The binder covers a surface of a Phytohabitans polyketide cyclase formed by one face of a helix and several neighboring loops, where nonpolar side chains lie among acidic ones. All structures and binding outcomes described here come from computation, and none has been measured.

Target sequence: MEISGRYGFHAPSEVVFNNLTDPDRVHRWLPLGVSLERCGPDRVRVVAPVGSAECEVDAAVEDMRLTLRSVDAPHVHGTAVVEDDPAGGSRVQVVVSAEGVDLDPRIVRDVLDETMGQLCSDVDDNFNTG

Starting binder, a 78-residue miniprotein: SKKERQARVVLIYNFIVQFLKKQEKGGEVVGVDVEELSDDLTLLSIYFRAKSGKDIFVFLLINFEERTVDMKVIEEDN

Here is the predicted structure of the unmutated complex.
């Protein structure tokens, strides 16, 4: 399964990317009941009510790209790329890929849309609050 | 808003039901209850009957202010 989405932001790309990768802000926009626990330098555990999964984190600052990739099966990874929008502000392109996972793509997309909406709200709060 | 919170409850409900159907390799929801304990606190109760005949009761305490979900599961084999 592969799900993608593009999401617009009012803030410049570097502000959005900093918000996206800030470990002290992630709890503000992750889905309800989901948290991250640090396991190592480039490793986090995604914790949800139904279970947890350990992921490798790759933040490529020069490309404004963040990738999370599950360590164990089922293999799931997500990539977010932030870029400036020629019309103003910025946008984030997200791709979520899952192999060997039998999840309804519509439910996954709804979760993605909700999560990115929360990120947008957090970026607006952070950017405007000074 | 109440509409946004209701949508989030539905989203959680859909995810949990999908998870239960996958875990139990089939089944159906035979009861659901949503109780708004306060503006920020909702109790979602799901009564699921697995294809095996096992009964699974899932209780989810959703705190919109703290953004937490506390889950309790009770299973009864038949």
């Amino acid at each position: 399964m592969e799900i993608s989405g593009r999401y617009g932001f009012h803030a410049p790309s570097e502000v959005v990317f900093n918000n996206l990768t800030d470990p002290d802000r992630v709890h503000r926009w992750l889905p309800l009941g989901v948290s991250l626990e640090r396991c190592g330098p480039d490793r986090v555990r995604v914790v949800a009510p139904v279970g947890s999964a350990e992921c490798e984190v790759d933040a490529a600052v020069e490309d404004m790209r963040l990738t999370l990739r599950s360590v164990d099966a089922p293999h799931v990874h997500g990539t977010a790329v932030v870029e400036d929008d020629p019309a103003g502000g910025s946008r984030v392109q997200v791709v979520v890929s899952a192999e060997g996972v039998d999840l309804d793509p519509r439910i996954v997309r709804d979760v993605l849309d909700e999560t990115m909406g929360q990120l947008c709200s957090d970026v607006d709060d952070n950017f405007n609050t000074g | 808003s109440k509409k946004e919170r209701q949508a989030r409850v539905v989203l959680i409900y859909n995810f949990i039901v999908q998870f239960l159907k996958k875990q139990e390799k089939g089944g159906e929801v035979v009861g659901v209850d949503v109780e708004e304990l306060s503006d920020d606190l909702t109790l979602l109760s799901i009564y699921f009957r697995a294809k095996s005949g096992k009964d699974i009761f899932v209780f989810l305490l959703i705190n919109f202010e703290e953004r937490t979900v506390d889950m309790k599961v009770i299973e009864e084999d038949n």

Helix 1 of the binder runs along target I107, V111 and E114, while strand 4 meets the target loops carrying L32, G33, P49 and V50. Each design is made from, and compared with, the best binder so far, called the template. Changes carry forward only when a design becomes the template.

The first design changes F19, a helix 1 residue resting against target V50, to glutamate. Predicted binding is much weaker, and F19E leaves no reliable bound pose. A charge is probably costly against this nonpolar loop residue.

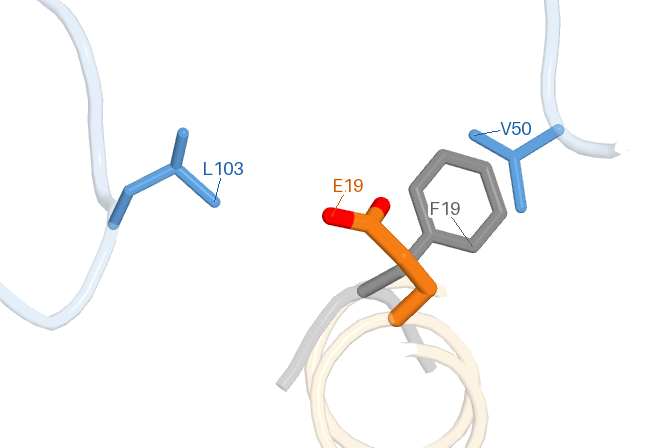
F19E beside target V50 and L103, with the old side chain in gray, the new one in orange and target residues in blue. Dashes in these pictures mark polar contacts in a single prediction; a bond that most other predictions lack is treated as absent in the text.

Q18K replaces the adjacent glutamine, which lies against target I107. The design scores far below the template and cannot be placed with confidence. A long, positively charged side chain may be poorly accommodated at this end of the target helix.

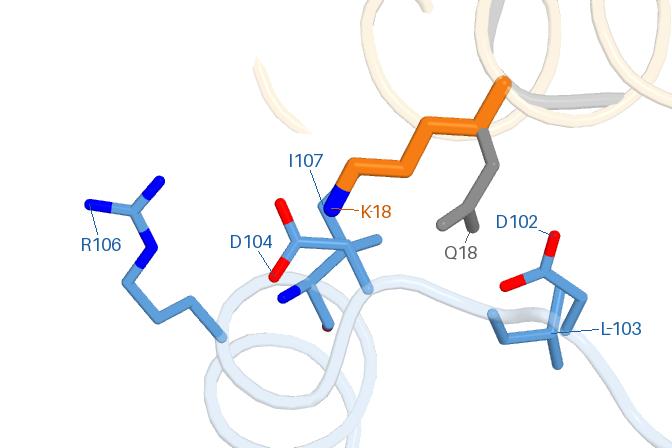
Q18K laid onto the template's pose, with target D102, L103, D104, R106 and I107.

F15S removes a helix 1 ring that also contacts target I107. Predicted binding is weaker. The pose becomes uncertain, plausibly because a small polar serine cannot cover the same nonpolar surface.

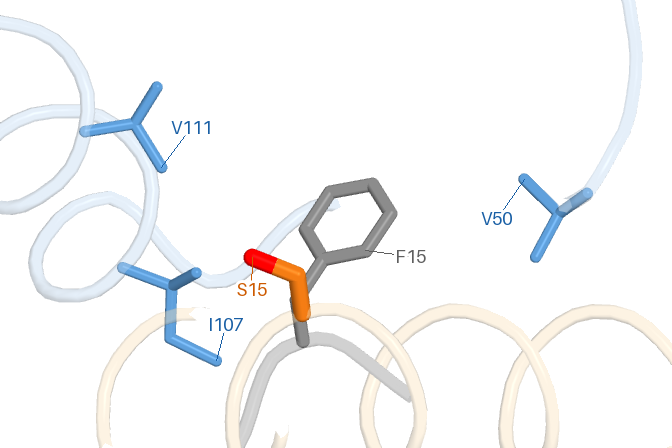
F15S with target V50, I107 and V111.

A7R lengthens a helix 1 residue that has no steady contact with the target. This design scores above the template and replaces it. R7 forms a salt bridge with target E114, which likely explains the gain, although binder L11 loses its contact with target V111.

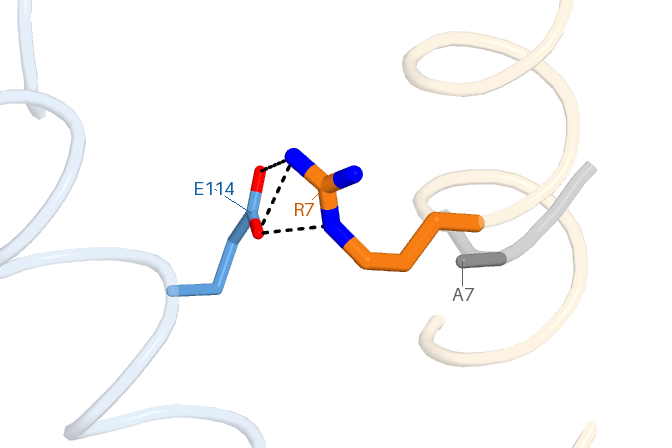
A7R with target E114.

In helix 1, N14M changes an asparagine that leans on target I107. The result is weaker predicted binding. Methionine touches the same residue, so the contacts do not explain the loss.

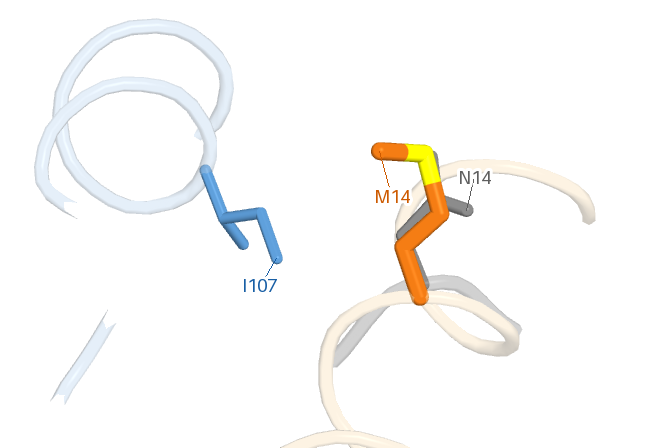
N14M with target I107.

The next design combines R7I, R67G and V69F. In the template, R7 pairs with target E114. On strand 4, R67 hydrogen-bonds to the target backbone at H27, L30 and G33 and touches R28 and L32, while binder V69 sits against target L32, G33 and P49. The combination scores far below the template, with no dependable pose. The lost salt bridge, a strand loosened by glycine and crowding by phenylalanine could each contribute.

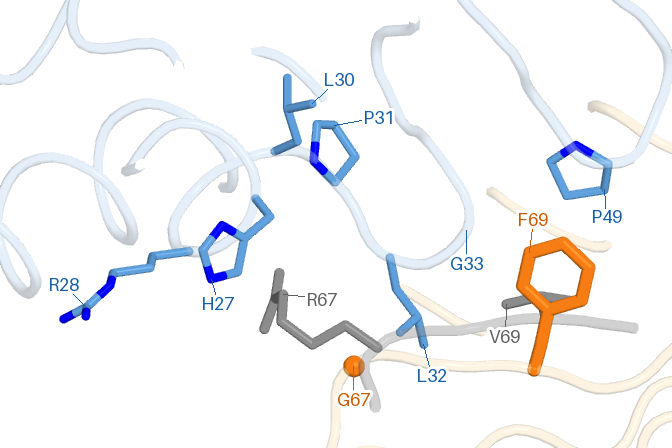
R67G and V69F with target H27, R28, L30, L32, G33 and P49.

N14D puts an acid in place of the amide beside target I107. Predicted binding is essentially unchanged, and the template keeps N14. Aspartate preserves the contact, probably because it closely matches asparagine in shape.

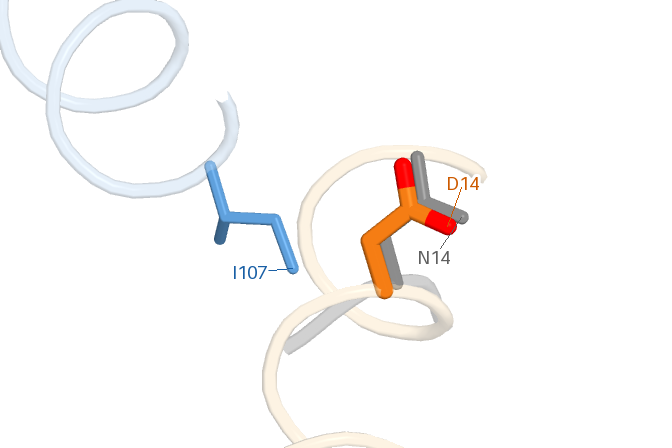
N14D with target I107.

Q18N shortens a side chain that, in the current template, touches target L103, D104 and I107 and hydrogen-bonds to the D104 backbone. The design scores level with the template and is not retained. N18 keeps the hydrogen bond and the I107 contact, which appears sufficient to stand in for glutamine.

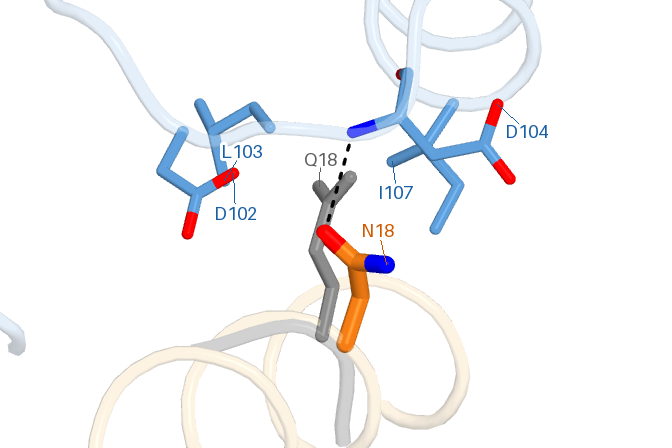
Q18N with target D102, L103, D104 and I107.

F15Q, R67L and M71Y are made together. F15 now contacts target V50, R67 bonds to the target backbone around L30, and M71 on strand 4 covers target P49 and V50. Predicted binding is far weaker, and no clear pose emerges. Glutamine gives up a nonpolar ring, leucine cannot form side-chain hydrogen bonds and tyrosine adds bulk, but their effects cannot be separated here.

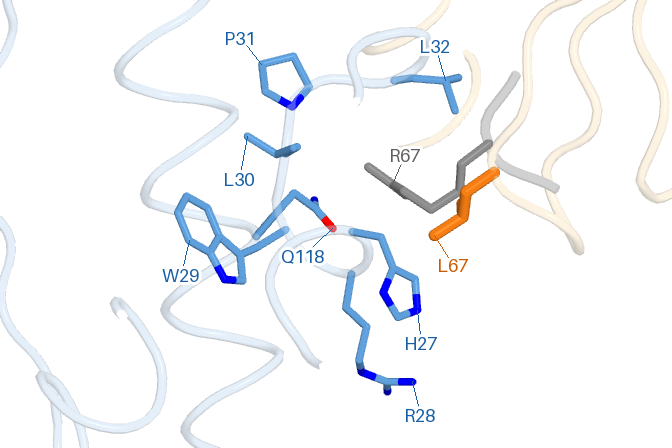
R67L with target H27 through L32 and Q118.

F15W enlarges the ring next to target V50. The design scores below the template. W15 contacts target I107 and V111 instead of V50. Taken with the serine result, this suggests that the site suits a nonpolar group of about phenylalanine's size.

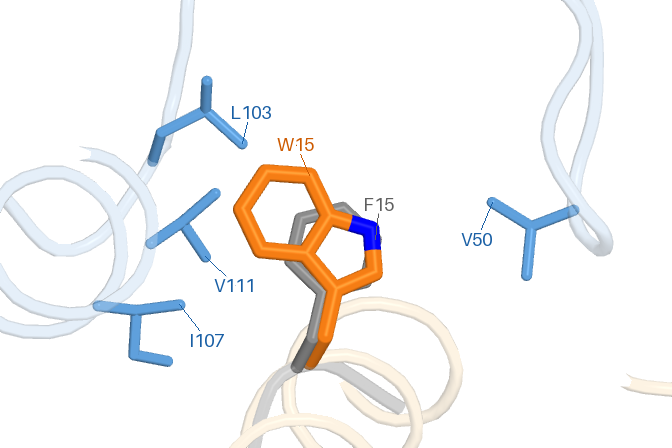
F15W with target V50, L103, I107 and V111.

I16S alters a helix 1 residue that only grazes target V50. Predicted binding is much weaker, and the binder has no well-defined placement. So slight a contact does not account for this; isoleucine may instead support the binder's own core and hold the helix in position.

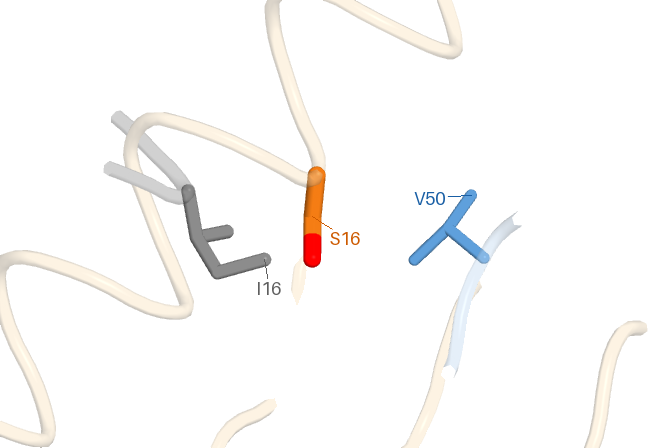
I16S with target V50.

R8Q changes a helix 1 arginine that touches target L32, forms a salt bridge with E114 and hydrogen-bonds to Q118. Predicted binding is stronger, and the design becomes the template. Q8 lies against target L32 and E114 and hydrogen-bonds to the latter. Binder E4 now bonds to target Q118, though it also approaches the like charge of E114. With binder R7 already paired to that acid, a neutral partner may fit better than a second arginine.

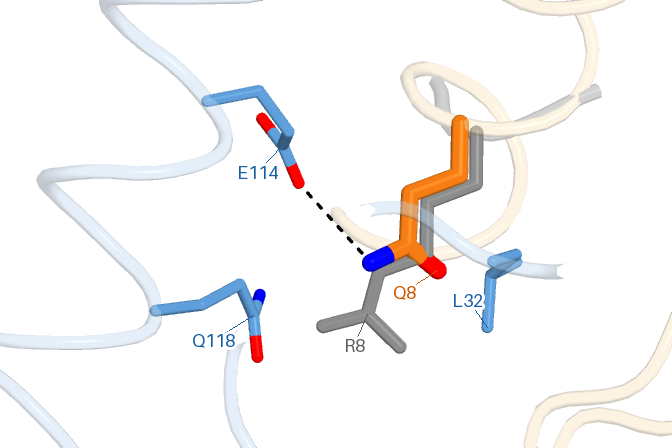
R8Q with target L32, E114 and Q118.

L11I, Q18M and K22N all fall along helix 1. L11 contacts target D110 and E114, Q18 engages target L103, D104 and I107, and K22 rests on target D102. The design scores above the template, and all three changes carry forward. I11 adds target V111, M18 keeps glutamine's neighbors without its hydrogen bond, and N22 bonds to the target backbone at D102. Binder F15 loses contact with target V50. Better nonpolar packing and the new bond may both help, but no single change can be credited.

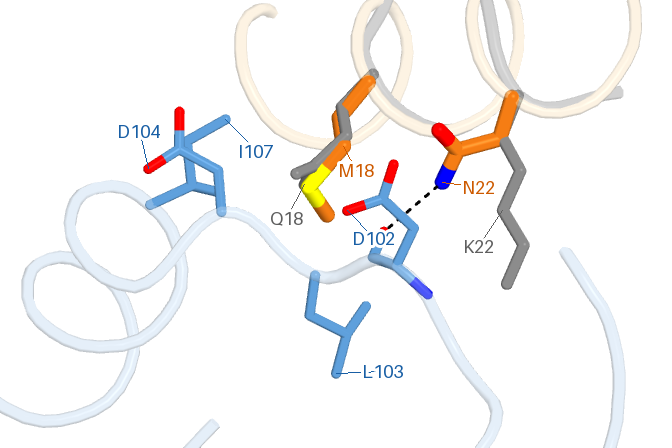
Q18M and K22N with target D102, L103, D104 and I107.

V69I adds a carbon to the strand 4 residue nestled against target L32, G33 and P49. Predicted binding stays about the same, so valine remains. Isoleucine reaches the same partners, apparently gaining nothing from its extra length.

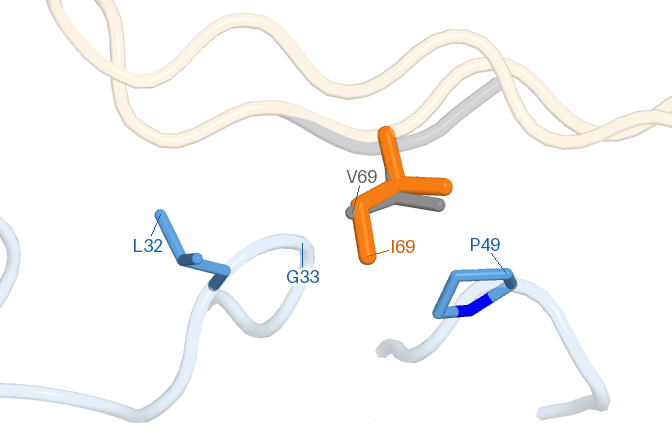
V69I with target L32, G33 and P49.

On the same strand, T68V swaps a hydroxyl for a methyl in a residue that just brushes target G33. The design ties with the template and is not kept. V68 is equally peripheral, which probably explains the indifference.

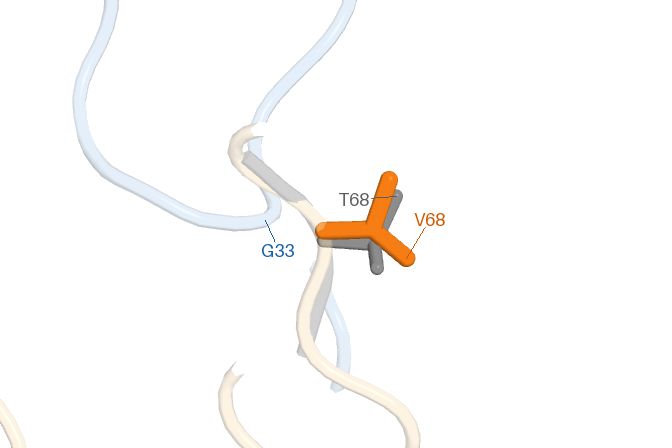
T68V with target G33.

Another design joins N14D, F19L and M71Y. N14 touches target I107, F19 touches target V50, and M71 spans target P49 and V50. Predicted binding is comparable to that of the template, which stays in place. D14 keeps its contact but nears the like charge of target D110, L19 still meets target V50, and Y71 retains only target P49. Binder F15 shifts from target I107 to V111, and binder I16 and M18 gain target P49 and V108, respectively. Binder E4 loses its bond to target Q118, and Q8 its contact with target L32. These gains and losses may cancel. Since M71Y is tolerated here, F15Q or R67L is the likelier source of the earlier loss.

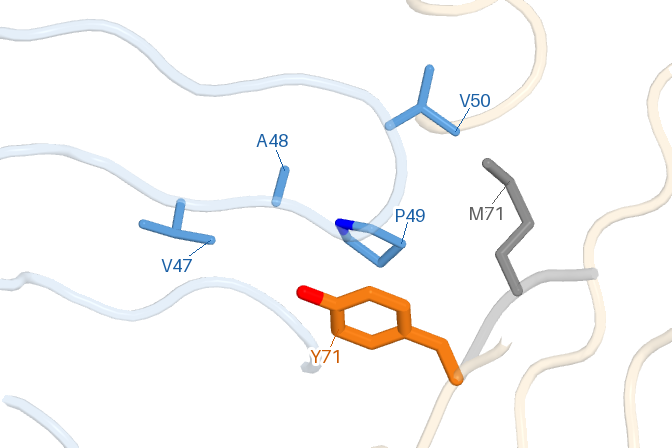
M71Y with target V47, A48, P49 and V50.

I11Y places an aromatic ring where isoleucine meets target D110, V111 and E114. This design scores below the template. Y11 keeps V111 and E114, trades D110 for target P31 and hydrogen-bonds to the target backbone at L32, while binder Q8 loses its bond to target E114. The larger ring may disturb its neighbors more than its new contacts repay.

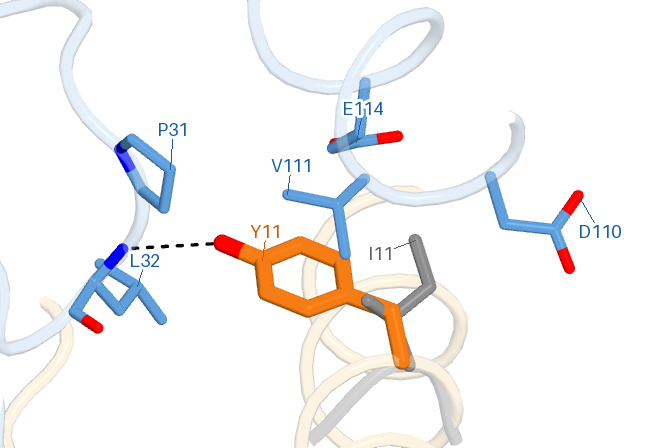
I11Y with target P31, L32, D110, V111 and E114.

F19Y adds a hydroxyl to the ring against target V50. There is no appreciable difference in predicted binding, and F19 is kept. Tyrosine maintains the contact, as leucine does, suggesting that nonpolar bulk matters more here than exact shape.

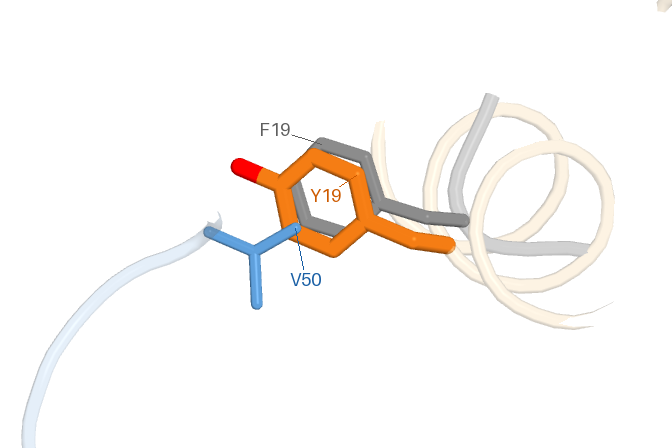
F19Y with target V50.

The best design overall carries A7R, R8Q, L11I, Q18M and K22N. Its predicted binding is far stronger than that of the starting binder, and its interface is modelled with confidence.

Final sequence: SKKERQRQVVIIYNFIVMFLKNQEKGGEVVGVDVEELSDDLTLLSIYFRAKSGKDIFVFLLINFEERTVDMKVIEEDN

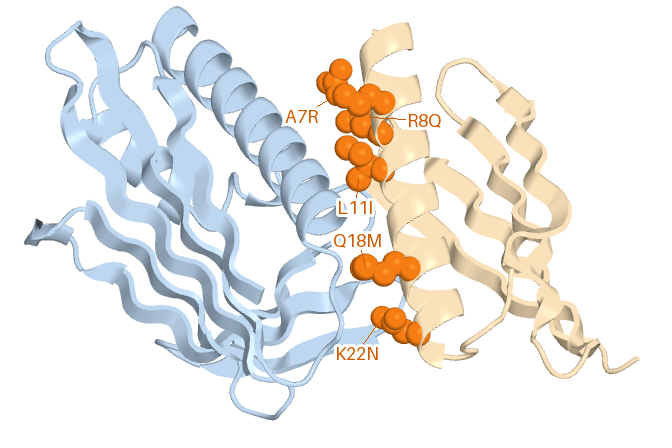
The final complex, with the target in pale blue, the binder in pale orange and side chains that differ from the start as orange spheres.

The predictions favor a binder helix with a nonpolar middle and polar contacts at both ends. At one end, target E114 is best met by an arginine at binder position 7 and a neutral glutamine at 8. In the middle, they favor an aliphatic residue at 11 against target V111, a short asparagine or aspartate at 14 and phenylalanine at 15 beside target I107, and a sizable hydrophobic residue at 19 on target V50. Position 18 suits an uncharged side chain, with M18 favored as part of a set with I11 and N22, whose hydrogen bond reaches the target backbone at D102.

Against the target loops, the best design keeps I12 and F64 on target L32, R67 bonded to the target backbone, a small branched residue at 69 and a bulky one at 71 over target P49. The evidence for R67 comes only from combined changes, and I12 and F64 are untested. The predictions disfavor glutamate at 19, lysine at 18, methionine at 14, tyrosine at 11, serine or tryptophan at 15, and serine at 16, even though that position hardly reaches the target.